Reading mutations in a minibinder against a carboxymuconolactone decarboxylase family protein

The starting design is a helical minibinder of 91 residues that rests its second and third helices against a carboxymuconolactone decarboxylase family protein from Nevskiaceae. All structures and effects described here come from computer prediction, not from measurement.

Target: MSRYDRKKGVEVFNEVYCGKVPLPAEEGQSPFLDYMLETLFGTLWADETLSIRDRRLLLIGAIAAQGDPTTLTIQLRSALLRGELTPAQLDAVAVFLTQYVGYPKGSQLFTVCNSVKAEAPQK

Starting design: SNYLDEFMASDDDEEKLEILKEAIEDTEEAKADNKDDAEIKELANQLLNFLYNFFFPIMFAGSAGLDSAEIEAEVEEAKEIAQELRDALNQ

The binder's third helix lays Y52, F55, F56, M59 and F60 on a largely nonpolar target surface, formed by a loop containing V21, P22, L23 and P24 and by the helical residues F13, Y17, L33, M36 and I74. The binder's second helix adds polar links: K21 and E28 hydrogen-bond to the target loop's backbone, D13 bonds to target T70, and E14 and K31 form salt bridges with target R77 and E26.

Each design is made from, and compared with, the best one so far, called the template. Mutations are always in the binder.

Q: What does K31->L/N45->R/F56->Y/M59->F do to the starting design?

A: The modelled interaction gets much weaker, and no reliable pose emerges. Leucine cannot keep binder K31's salt bridge to target E26. Binder N45, beside target Q29, also changes, and two nonpolar anchors, F56 and M59, grow larger. No single mutation can be blamed, and the template stays.

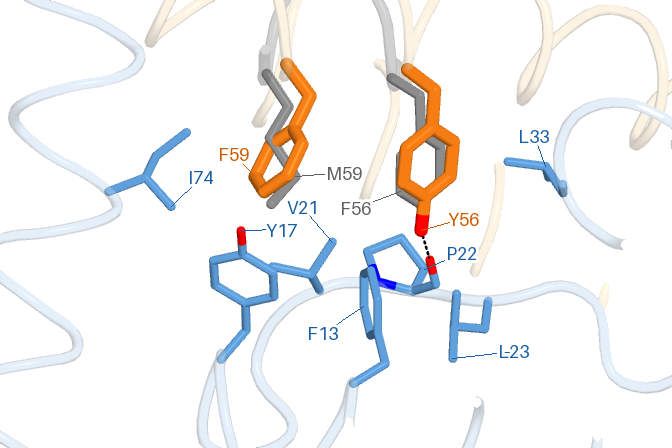
F56->Y and M59->F are shown near target F13, Y17, V21, L33 and I74, with old side chains gray, new ones orange and target residues blue. Each close-up shows one of several predicted models, with close polar atoms joined by dashes; the description keeps to bonds found in a majority of the models.

Q: What happens with F56->M alone?

A: The modelled interaction weakens sharply, leaving the binder's placement uncertain. In the template, binder F56 sits among target F13, V21, L23 and L33. Methionine is also nonpolar, but it is flexible and lacks a broad, flat face, so this pocket probably needs shape as well as hydrophobicity.

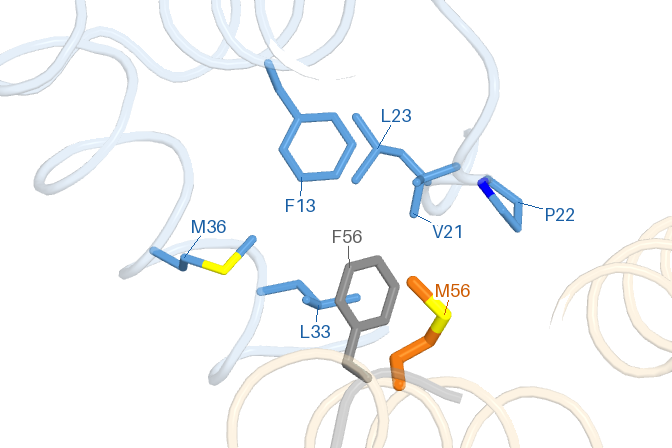
F56->M is shown with target F13, V21, L23 and L33.

Q: How does I24->V/E28->L/N49->E/F56->V fare?

A: It gives a far weaker modelled interaction, with no dependable pose. Valine shortens both binder I24, which lies on target P22, and the F56 anchor. Leucine cannot make binder E28's hydrogen bond to the backbone of target A25, while binder N49 only grazes target Q29. Losing the ring at 56 may be enough, though this design does not isolate it.

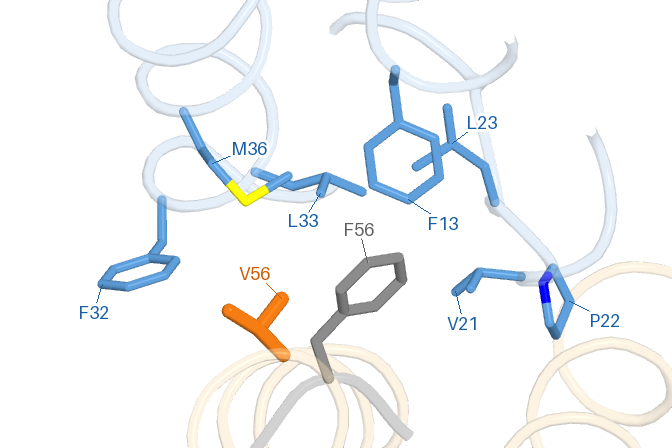
F56->V is shown with target F13, V21, L23 and L33.

Q: What about E28->Y/L48->F/F56->H/I58->L?

A: Again the modelled interaction is much weaker, and the pose is unresolved. Histidine keeps a ring at binder position 56, but a smaller, more polar one for a nonpolar pocket. Bulky aromatics replace binder E28 and L48, which meet target A25 and Q29, while binder I58 hardly reaches target T70 and T71. The effects cannot be separated.

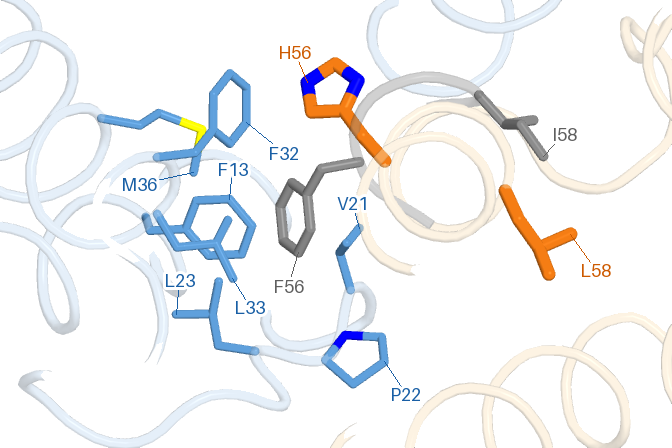
F56->H and I58->L are shown with target F13, V21, L23 and L33.

Q: What is the effect of I40->V?

A: The modelled interaction is essentially unchanged. Position 40, in the binder's third helix, makes no lasting target contact as either residue, so removing a methyl group there appears to matter little. The template is retained.

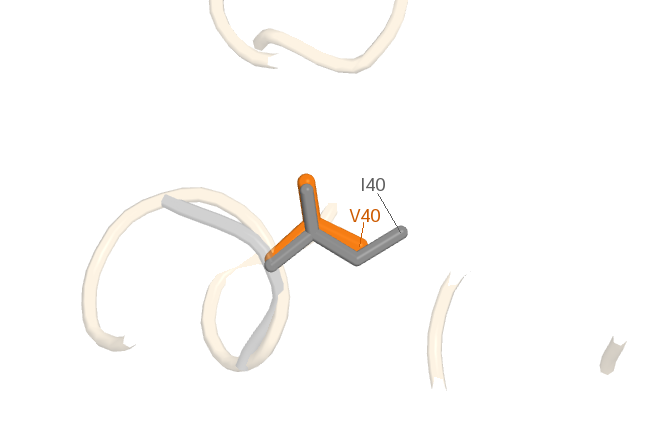
I40->V is shown, with no target residue close enough to draw.

Q: What follows from E28->Q?

A: The modelled interaction becomes much weaker. Binder E28 hydrogen-bonds to the backbone of target A25, whereas glutamine bonds to the backbone of target L23. The two side chains are similar in size, so the charged carboxylate, a good acceptor for a backbone NH, may be what holds this part of the loop in register.

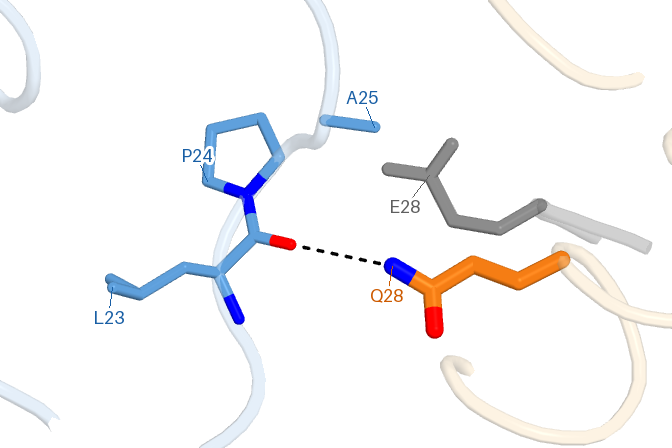
E28->Q is shown with target L23, P24 and A25.

Q: How does the template respond to K21->W/E28->P/L48->S/F55->Y?

A: Its modelled interaction weakens greatly, and no trustworthy pose remains. Tryptophan replaces binder K21, which bonds to the backbone of target K20. Proline removes the E28 carboxylate and tends to disrupt a helix. Serine offers less surface than binder L48 to target Q29, and binder F55, on target V21 and P22, gains a hydroxyl. Several of these could contribute.

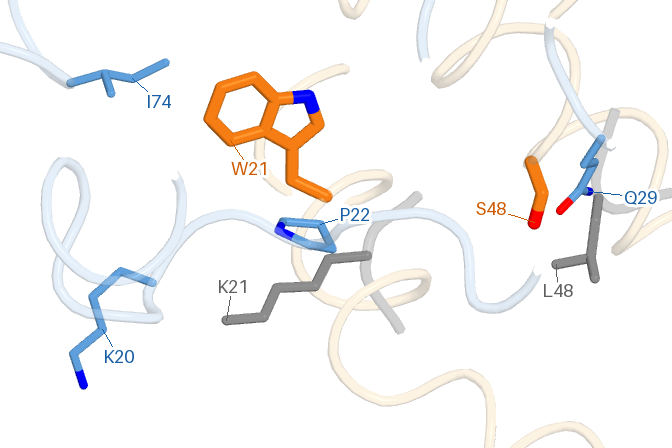
K21->W and L48->S are shown with target K20, P22, Q29 and I74.

Q: What does L17->Y do?

A: The modelled interaction gets weaker. Binder L17 only brushes target T70 and I74, while tyrosine packs against I74. However, the hydrogen bond with target T70 passes from binder D13 to a backbone bond involving binder E14, and binder Y52 stops packing on target Q29. The larger ring may gain its contact by nudging the rest of the interface. The template stays.

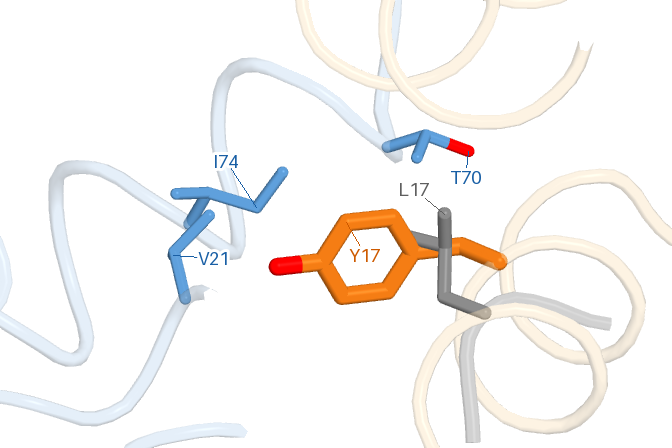
L17->Y is shown with target V21, T70 and I74.

Q: What happens with K21->E/K31->H?

A: A much weaker modelled interaction results, without a reliable pose. Glutamate cannot donate the hydrogen bond that binder K21 makes to the backbone of target K20. Histidine, shorter than lysine and mostly neutral, is a poor salt-bridge partner for target E26. Either loss, or both, could be responsible.

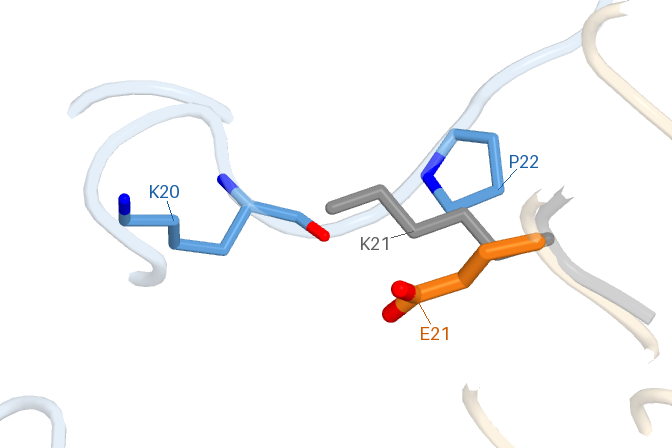
K21->E, laid onto the template's pose, is shown with target K20 and P22.

Q: How does E14->Q/I24->A turn out?

A: The modelled interaction is far weaker, and the binder has no settled position. Glutamine removes the charge that pairs binder E14 with target R77, but also its likely repulsion from target E119. Alanine strips away most of the side chain that binder I24 rests on target P22. The lost packing is a plausible cause, though it is not tested alone.

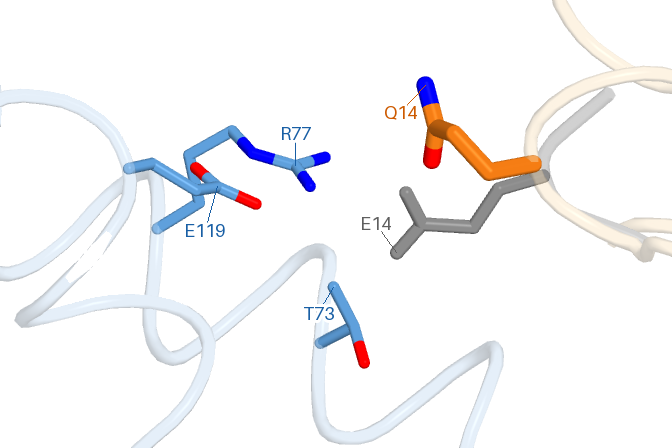
E14->Q, laid onto the template's pose, is shown with target T73, R77 and E119.

Q: What comes of D13->P/L17->M/M59->F/A73->E?

A: The modelled interaction gets much weaker, with no credible pose to inspect. Proline removes binder D13's hydrogen bond to target T70 and may disturb the second helix. Binder L17 barely meets the target, M59 lies against target Y17, V21 and I74, and binder A73 has no steady contact. The cause remains open.

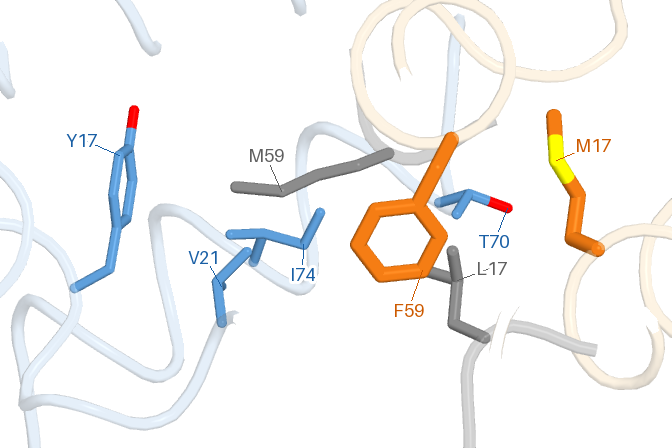
M59->F and L17->M are shown with target Y17, V21, T70 and I74.

Q: What does N45->R do by itself?

A: The modelled interaction gets stronger, and this design becomes the template. Binder position 45 makes a backbone hydrogen bond to target Q29 both before and after, so the contacts do not explain the gain. The first design also contained this mutation, which suggests that its trouble lay in the others or in their combination.

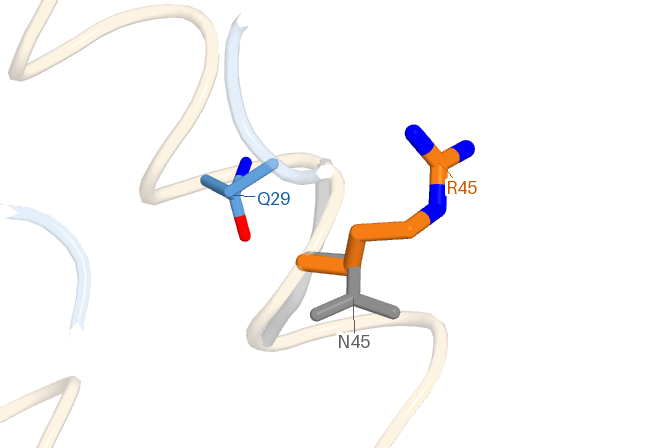
N45->R is shown with target Q29.

Q: With R45 in place, what does F55->Y/I81->L do?

A: It makes the modelled interaction stronger, and both mutations are carried forward. Binder Y55 covers target V21 and P22 as phenylalanine did, and position 81, in the fourth helix, has no steady target contact either way. Binder E14 is seen near the like charge of target E119, as it was at the start. Nothing here accounts for the gain, and neither mutation can take sole credit.

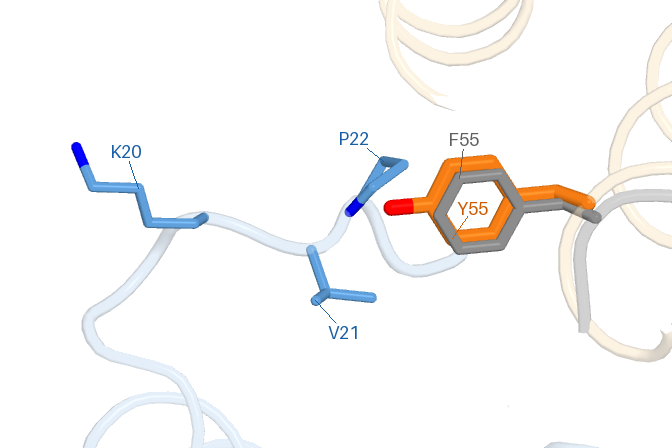
F55->Y is shown with target K20, V21 and P22.

Q: What is the result of E28->W?

A: The modelled interaction weakens greatly, so the template stands. Tryptophan packs on target P24, A25 and E26 but gives up the hydrogen bond to the A25 backbone. Binder F56 gains contact with target M36, while binder D13 loses its bond to target T70 and binder L48 leaves target Q29. As with glutamine, the lesson seems to be that new contacts do not make up for the glutamate's bond.

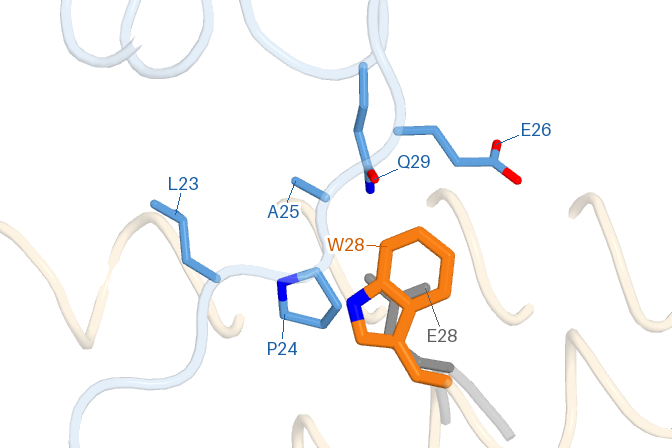
E28->W is shown with target P24, A25 and E26.

Q: How does E14->L/F50->L/F56->Y/M59->F fare?

A: The modelled interaction becomes stronger, making this the new template. Binder L14 packs on target T70 and T73, shedding both the salt bridge to target R77 and the like-charge pairing with target E119. Binder Y56 keeps a ring against target F13 and L33, no longer packs on V21, and hydrogen-bonds to the P22 backbone. Binder F59 meets target Y17, V21 and I74, as methionine did. Binder position 50 makes no steady contact, and D13 loses its bond to target T70.

The credit belongs to the set. Y56 and F59 also appeared in the first design, as did R45, which leaves K31->L as the main suspect there, although the backgrounds differ.

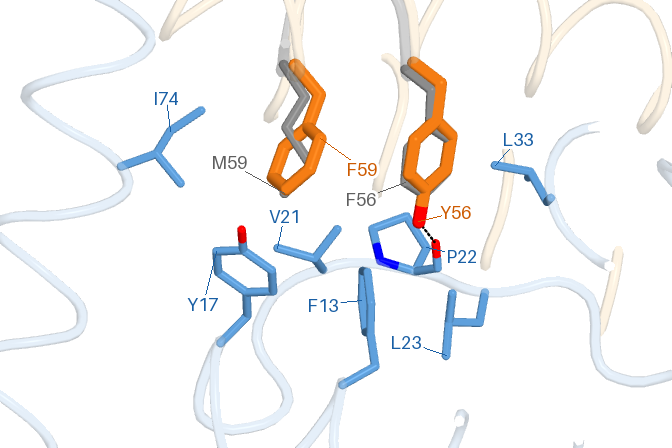
F56->Y and M59->F are shown with target F13, Y17, V21, P22, L33 and I74.

Q: What happens with Y56->Q/F59->K?

A: The modelled interaction turns much weaker and the pose becomes uncertain, so neither mutation is kept. Glutamine can hydrogen-bond but has no ring to lay against target F13 and L33. Lysine brings a charge to the spot among target Y17, V21 and I74. Both probably suit this water-shunning surface poorly.

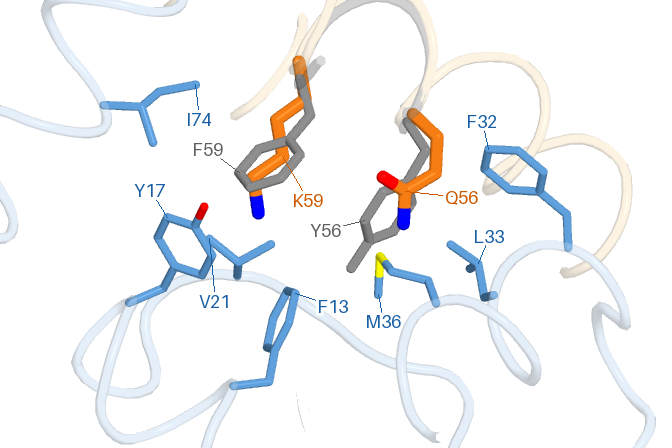
Y56->Q and F59->K, laid onto the template's pose, are shown with target F13, Y17, V21, L33 and I74.

Q: What about R45->F/Y52->F/Y55->H/Y56->D?

A: The modelled interaction is far weaker, with no dependable pose, and the template stays. Binder R45, beside target Q29, is lost, and phenylalanine lacks the hydroxyl with which binder Y52 can bond to the backbone of target L23. Histidine offers a smaller ring to target V21 and P22. Aspartate puts a charge into the nonpolar pocket at 56, a likely cost, though not an isolated one.

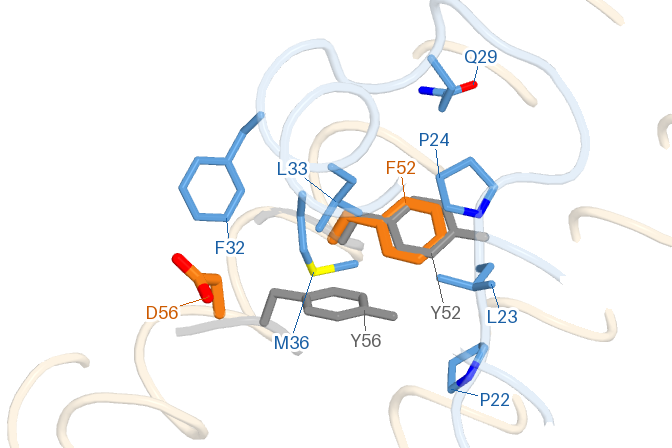
Y52->F and Y56->D, laid onto the template's pose, are shown with target P22, L23, P24, Q29 and L33.

The best design overall carries E14->L/N45->R/F50->L/F55->Y/F56->Y/M59->F/I81->L. Its modelled interaction is much stronger than the starting design's, and its interface is predicted with confidence.

Final design: SNYLDEFMASDDDLEKLEILKEAIEDTEEAKADNKDDAEIKELARQLLNLLYNFYYPIFFAGSAGLDSAEIEAEVEEAKELAQELRDALNQ

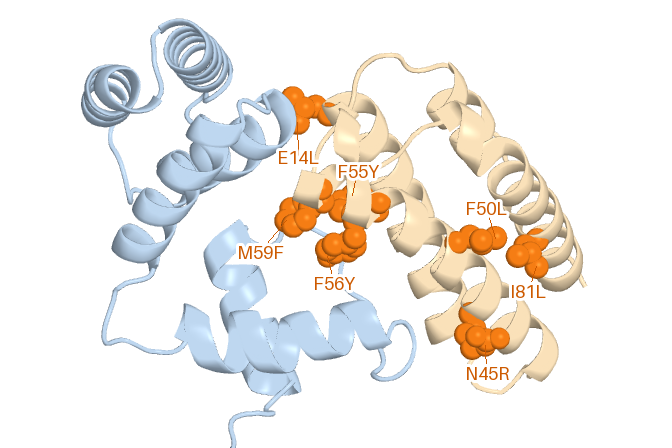
The whole final complex is shown with the target pale blue, the binder pale orange and side chains that differ from the start as orange spheres.

For this target, the predictions favor a row of aromatic side chains on the binder's third helix. Position 56 wants phenylalanine or tyrosine against target F13 and L33, and tyrosine can also bond to the P22 backbone. Around it, the best design sets Y52 on target L23, P24, Q29 and L33, Y55 on V21 and P22, F59 on Y17, V21 and I74, and F60 on F32 and M36. Arginine is favored over asparagine at binder position 45, for no evident structural reason.

On the second helix, the predictions favor glutamate at 28, bonded to the backbone of target A25. Binder K21, I24 and K31 also look worth keeping, though they were changed only alongside other mutations. The salt bridge at binder position 14 appears dispensable, with leucine fitting against target T70 and T73. The changes to avoid are smaller or charged side chains at 56, probably a charge at 59, and added bulk at binder positions 17 or 28 that gains local packing at the expense of existing hydrogen bonds.